# Shaping a minibinder for a DUF2789 protein

The binder covers a largely helical surface, bordered by loops, on a DUF2789 domain-containing protein from Pseudomonadota. This patch mixes hydrophobic side chains with polar and acidic ones.

Target: MPIHSPEFIERCASFSDLFEQLGLPSSPVQIADFITEHHPLPDEVLLADAPFWSTAQAQFLREQKQLDEPPWAILIDQLSAALRD

Starting binder, 88 residues: PEEELRRVRELARMGLSERVVVELIRFLARNVRSREMLRRLIREYYRVARENGVEVDLDLFVNFFIATKDKREKRIAKGVIEILRALQ

Structure prediction before any mutation:
């Protein structure tokens, strides 16, 4: 995806960015609704194994867990914790 | 709700930061008893914030909603996000 701010590359790491990356509705209310709808995720279920992801979403989450690099790793850990209560 | 209105005006004048969001939500969680009261307080917060040139960035409220482990704070933060979104 080309970036059209030629004078700098901004590192944006918001939950809106994460939800867009997952192909999910990403407004503030939609993020809050998603978490409310899907909590609690049992502690014994890996985030990527939760039943509400598409195959592509689960694959992204597994890949990012393997890489364990900012910004996605931090946001995904926070999302996982929020889903578990 | 005169004391609660005075407090949210005070917070609105302080600008928007993670600290102000924490203080606002925790104050609301302790004091708000109804959705009607929440809406009234948040409309006043928003009015005063705009009068003071504060841009109300919902990302900070989403961050608090995600981070808090307190169920009442989470419910209040969600309500605040909904009301602020409707005002914008």
């Amino acid at each position: 995806m080309p970036i059209h701010s030629p004078e700098f590359i901004e590192r944006c790491a918001s939950f809106s960015d994460l939800f867009e990356q997952l192909g999910l509705p990403s407004s503030p209310v939609q993020i809050a609704d998603f978490i409310t709808e899907h909590h609690p995720l049992p502690d014994e279920v890996l985030l990527a194994d939760a039943p509400f992801w598409s195959t592509a979403q689960a694959q992204f989450l597994r890949e990012q867990k393997q890489l364990d690099e900012p910004p996605w790793a931090i946001l995904i850990d926070q999302l996982s914790a929020a889903l578990r209560d | 709700p005169e004391e609660e209105l005075r407090r949210v005006r005070e917070l609105a004048r302080m600008g928007l930061s993670e600290r102000v969001v924490v203080e606002l939500i925790r104050f609301l969680a302790r004091n708000v008893r109804s959705r009607e009261m929440l809406r009234r307080l948040i409309r006043e917060y928003y009015r005063v914030a705009r009068e003071n040139g504060v841009e109300v960035d919902l990302d900070l409220f989403v961050n608090f909603f995600i981070a808090t482990k307190d169920k009442r704070e989470k419910r209040i933060a969600k309500g605040v996000i909904e009301i602020l979104r409707a005002l914008q």

Nothing here is measured: all structures and effects on binding are a model's predictions. Mutations always belong to the binder, and each design is built from, and compared with, the best design so far.

## The binder's fourth and fifth helices

F65 and K78 rest against the target's A32, K78 forms a salt bridge with its D33, and E82 touches its V29. Do F65S, K78E and E82L make binding tighter or looser?

Far looser, the model predicts, with no reliable pose. Losing an aromatic ring and placing an acid near the target's D33 may both hurt.

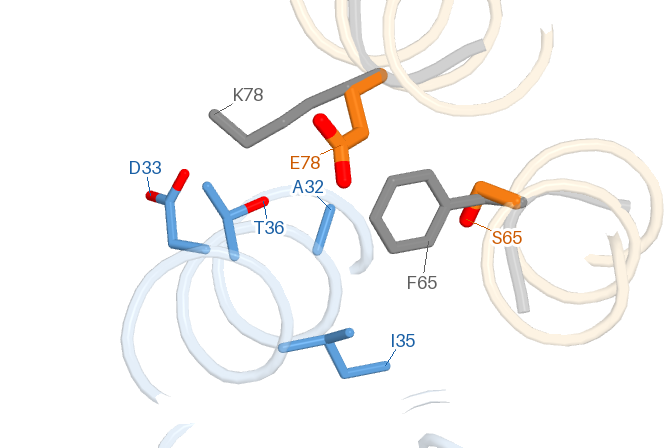
K78E and F65S on the earlier pose by target A32, D33, I35 and T36, with old side chains gray, new ones orange and target residues blue. Only one of the repeated predictions is pictured each time, with dashes for its possible hydrogen bonds; a bond that most other predictions lack is treated as absent in the text.

F65 also touches the target's I35, while loop residue K69 grazes its D85. Would F65Q and K69Y, with E82I beside target V29, tighten or loosen the grip?

The predicted grip loosens greatly, and the binder's placement becomes uncertain. Polar glutamine may be a poor substitute for phenylalanine here.

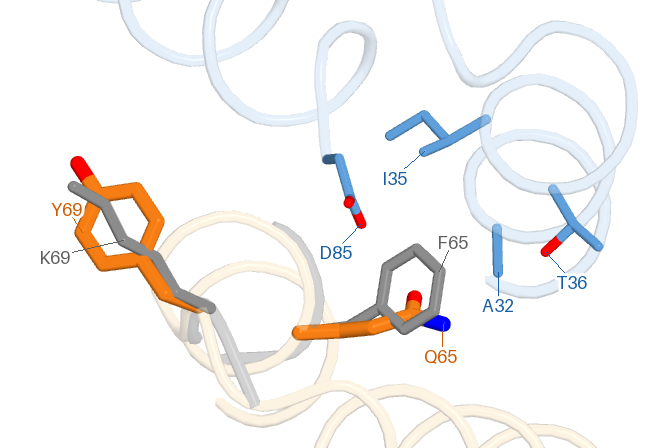
F65Q and K69Y on the earlier pose, near target A32, I35 and D85.

I66 contacts the target's F15, I35 and Q78, while E2 has no lasting contact. E2D with I66A makes a better binder: agree or disagree?

Agree: predicted binding improves, and both mutations carry forward. A66 touches only the target's F15, and binder K69 gains hydrogen bonds to the target backbone at A81 and R84. The smaller side chain may let the neighboring loop settle against the target.

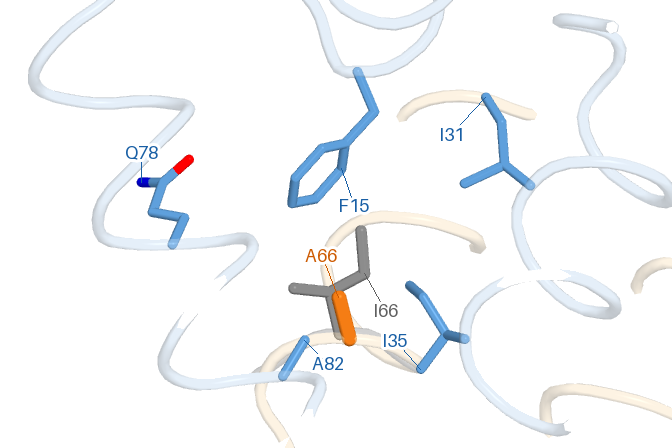
I66A among target F15, I35 and Q78.

V62 sits against the target's P28, while F64 and K71 make no steady contact. Is binding tighter or looser with V62L, F64Y and K71S?

Much looser in the prediction, with no dependable pose. Leucine may be too bulky for valine's place.

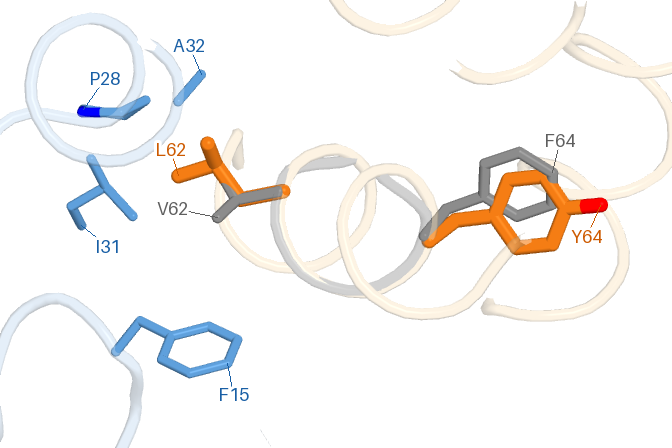
V62L and F64Y on the earlier pose, near target F15, P28, I31 and A32.

K78 pairs with the target's D33, and R85 lies on its V29. Would K78S with R85I strengthen or weaken the hold?

The computed hold weakens sharply, leaving no clear placement. Short, neutral serine cannot keep the salt bridge, a likely cost.

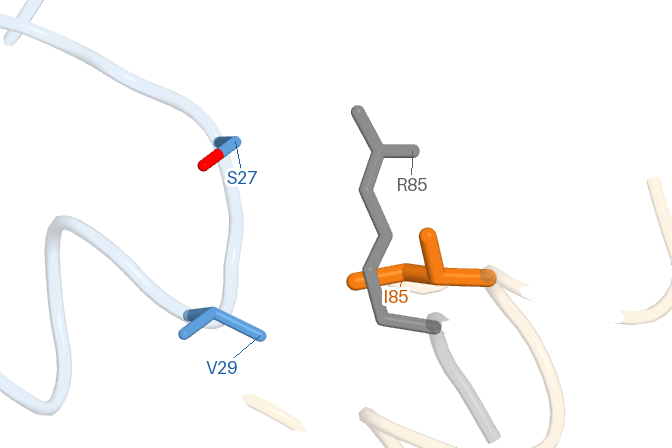
R85I beside target S27 and V29.

## Around the target's F15, P28 and V29

L58 touches the target's P28, D59 brushes its S14, and R85 meets its V29. L58Q, D59M and R85Q improve binding: true or false?

True: predicted binding is far stronger, and this becomes the best design so far. Q58 and Q85 keep their predecessors' contacts, and M59 nestles against the target's F15, S16 and I31, although E82 leaves target V29. Replacing an acid with a flexible hydrophobic chain on this mostly nonpolar patch plausibly helps, but no design tests it alone.

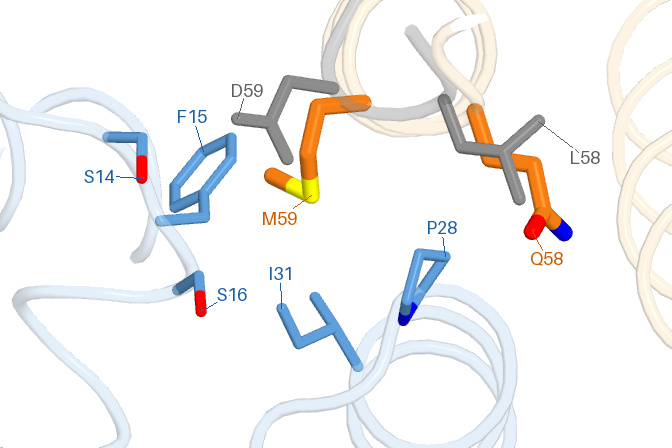
D59M and L58Q with target F15, S16, P28 and I31.

K78 contacts the target's A32, D33 and T36, and Q85 its V29. Does a design with K78A and Q85V bind more tightly or more loosely?

Far more loosely, by prediction, and without a trustworthy pose. Alanine lacks lysine's reach and charge, which probably matters.

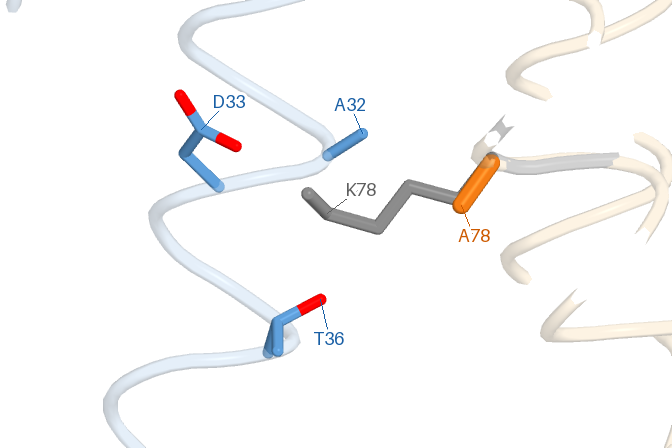
K78A on the earlier pose, facing target A32, D33 and T36.

V62 now touches the target's P28 and I31, F65 its A32 and I35, and K78 its D33. Would V62K, F65M and K78L tighten or loosen the grip?

The modelled grip is much looser, with no settled arrangement. Putting a charge on nonpolar surface while removing one from a salt bridge is probably costly.

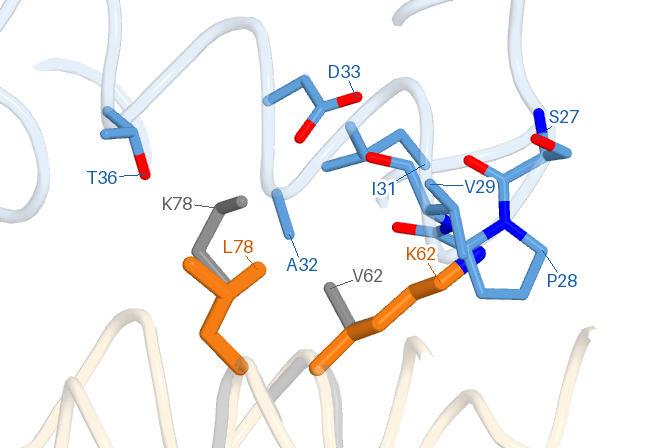
K78L and V62K on the earlier pose, near target P28, I31 and D33.

Q58 touches the target's P28 and Q85 its V29, while K74 has no steady partner. Q58L, K74R and Q85E give a better binder: agree or disagree?

Agree: it is predicted to bind better, and all three are kept. L58 rests on target P28, R74 hydrogen-bonds to the backbone of target A82, and E85 both touches target V29 and hydrogen-bonds to its backbone. The added bonds may explain the gain, even though K69 loses contact with target D85.

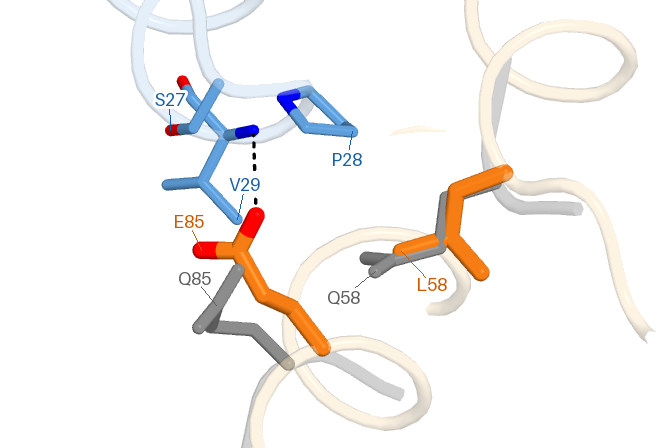
Q85E and Q58L beside target S27, P28 and V29.

## Across the target's central helix

F65 lies on the target's A32 and I35, while K78 pairs with its D33 and E82 sits near that same acid. Is binding tighter or looser after F65Y, K78R and E82Y?

Far looser, the model predicts. Yet Y65 hydrogen-bonds to target T36, Y82 does so to target D33, and R78 keeps the salt bridge. E85 loses its backbone bond and R78 misses target A32, but the contacts do not readily explain so large a drop.

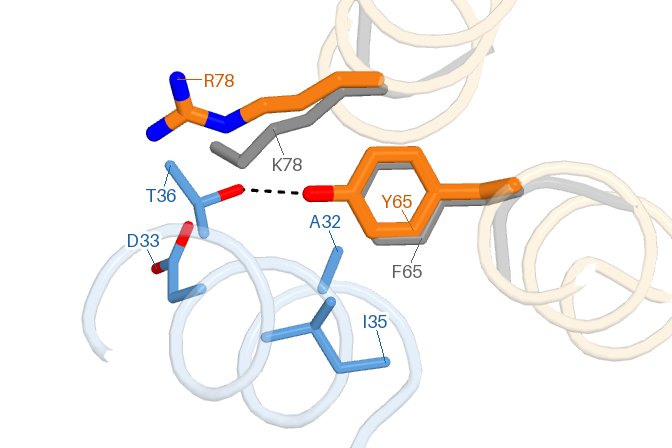
K78R and F65Y with target A32, D33, I35 and T36.

L58 meets the target's P28, M59 its F15, S16 and I31, and K78 its D33. Would L58Y, M59I and K78H strengthen or weaken the hold?

The predicted hold weakens greatly, and the pose is unreliable. Branched isoleucine may fit less well than methionine, and mostly neutral histidine is a doubtful partner for an acid.

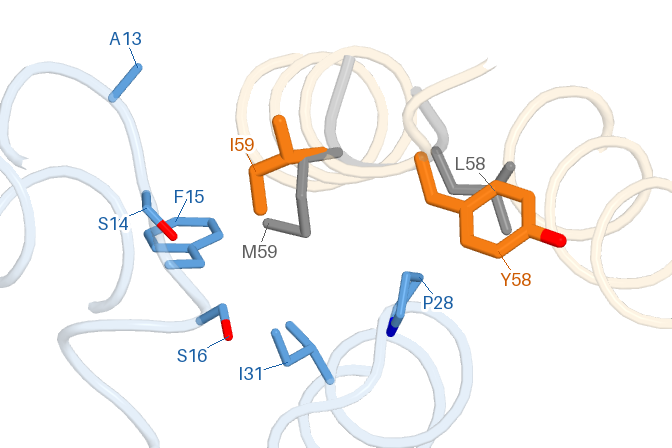
M59I and L58Y near target F15, S16, P28 and I31.

R74 bonds to the backbone of target A82, and E82 lies near the like-charged target D33. R74K with E82N improves binding: true or false?

False: computed binding is worse. K74 only skims target A82 and N82 target V29. E85 loses its backbone bond, while K78 and I81 lose some packing. Arginine's longer reach may matter more than relieving the charge repulsion.

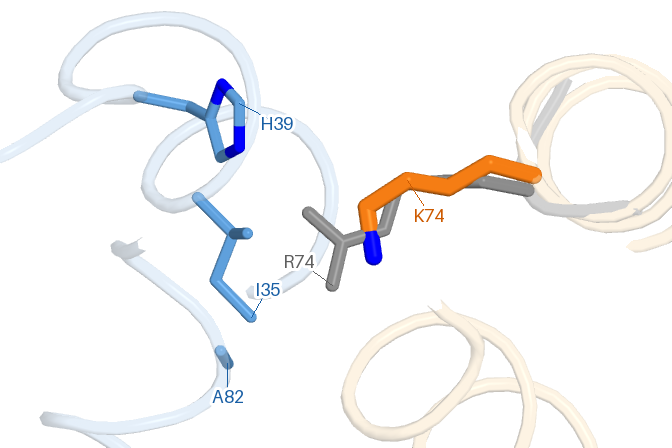
R74K near target I35, H39 and A82.

K78 bridges to the target's D33, and E85 bonds to its V29 backbone. Do K78Q and E85Q make binding tighter or looser?

Much looser, as modelled, with no convincing pose. Q85 serves in an earlier best design, so suspicion falls mainly on losing lysine's charge.

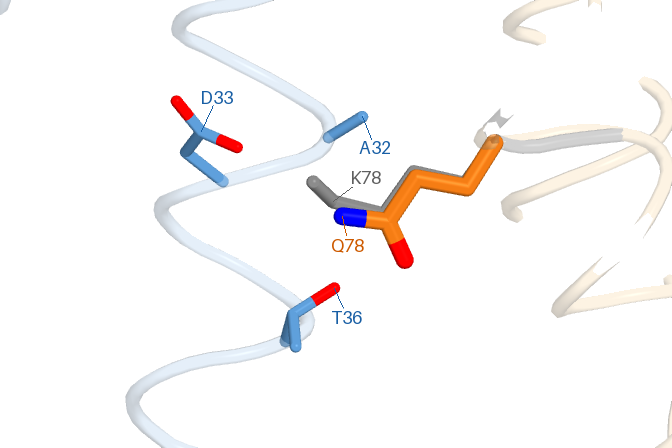
K78Q on the earlier pose, by target A32, D33 and T36.

## The target's P28 end and the loop edge

L58, V62 and I81 all touch the target's P28. Would L58F, V62S and I81L tighten or loosen the grip?

The expected grip is far looser, and the placement is unclear. Reshaping all three side chains may spoil a close hydrophobic fit around the proline.

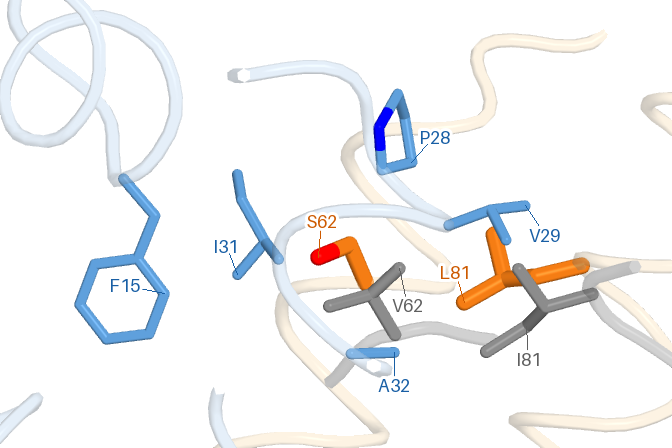
I81L and V62S around target P28, V29 and I31.

K69 bonds to the target backbone at A81 and R84, and E85 at V29. K69V with E85F makes a better binder: agree or disagree?

Disagree: predicted binding is far worse. V69 has no steady contact, while F85 lies against the target's S27, P28 and V29. That packing apparently cannot replace the lost hydrogen bonds.

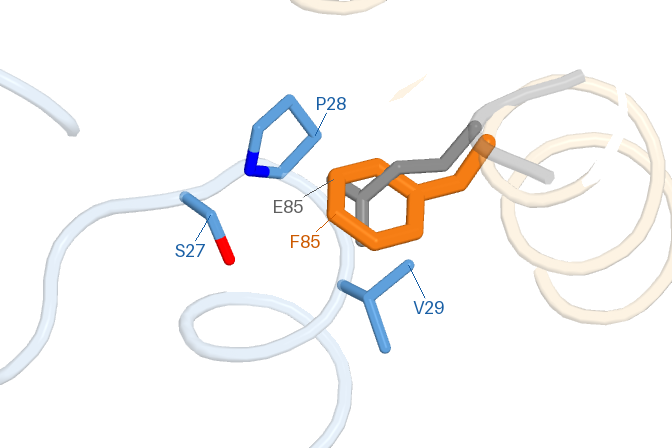
E85F beside target S27, P28 and V29.

R74 bonds to the target's A82, I81 touches its P28 and V29, and E85 bonds to its V29. Is binding tighter or looser with R74K, I81F and E85F?

Far looser, by computation, with no reliable arrangement. Two neighboring rings may crowd the site, and phenylalanine cannot make glutamate's hydrogen bond.

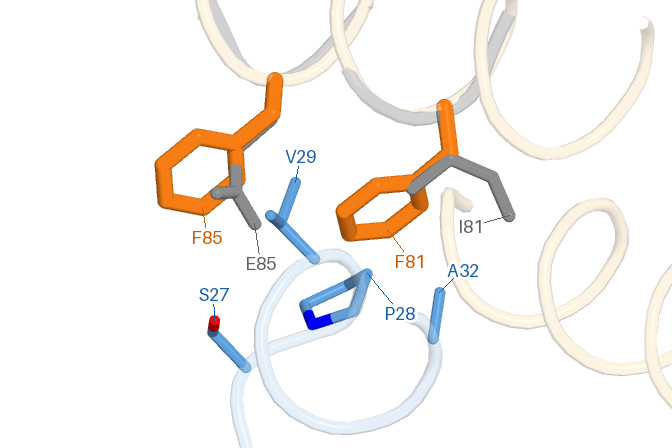
E85F and I81F on the earlier pose, near target S27, P28, V29 and A32.

L58 rests on the target's P28, M59 covers its F15, S16 and I31, and E82 neighbors its D33. Would L58F, M59L and E82Q strengthen or weaken the hold?

The modelled hold weakens sharply, leaving the pose in doubt. Leucine may lack methionine's reach, or the new ring may be too large.

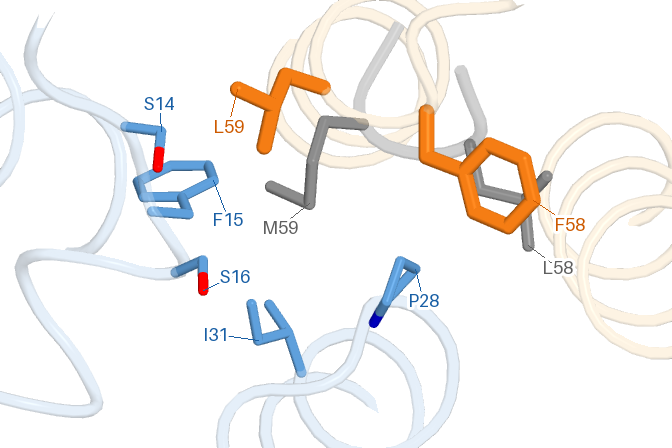
M59L and L58F with target F15, S16, P28 and I31.

L58 and V62 touch the target's P28, and E85 bonds to its V29. L58M, V62D and E85G improve binding: true or false?

False: the prediction is much worse, with no dependable placement. Aspartate probably suits the nonpolar surface poorly, and glycine gives up a side chain and may destabilize the helix.

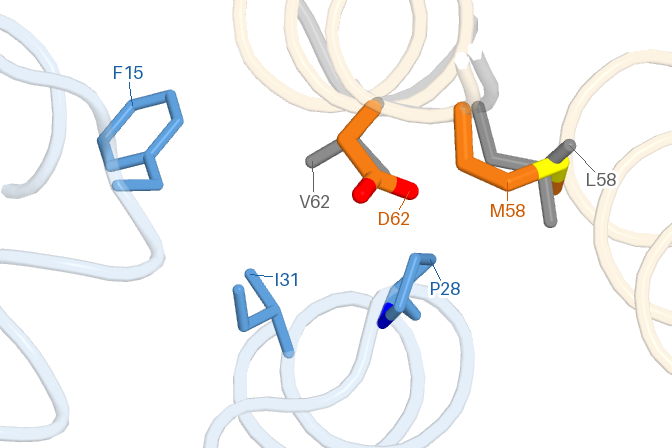
V62D and L58M on the earlier pose, near target F15, P28 and I31.

## The whole interface

The best design overall carries E2D, D59M, I66A, K74R and R85E. It is predicted to bind far better than the start, with a confidently modelled interface.

Final binder: PDEELRRVRELARMGLSERVVVELIRFLARNVRSREMLRRLIREYYRVARENGVEVDLMLFVNFFAATKDKRERRIAKGVIEILEALQ

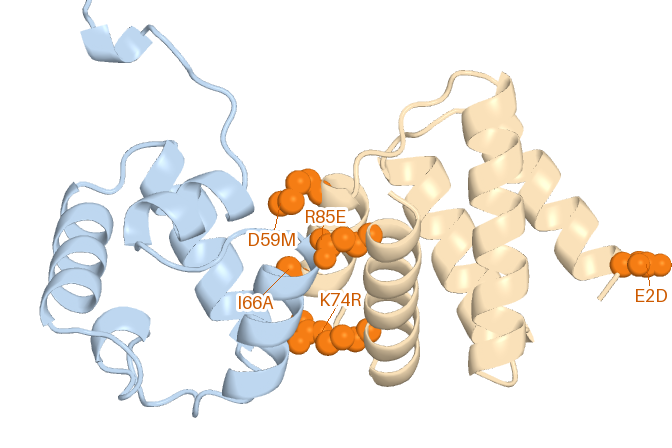
The final complex, with the target pale blue, the binder pale orange and side chains that differ from the start as orange spheres.

Because mutations come in groups, preferences at single positions are inferences. The predictions favor a fitted hydrophobic face: flexible M59 and small A66 at the target's F15, aliphatic L58, V62 and I81 around its P28, and aromatic F65 on its A32 and I35. Position 58 also tolerates glutamine.

Around that face, they favor lysine at 78 opposite the target's D33, with K69, R74 and E85 hydrogen-bonding to the target backbone. They disfavor designs that replace K78 or F65, put larger or polar side chains at 62, add rings near the target's P28, or trade backbone hydrogen bonds for hydrophobic bulk.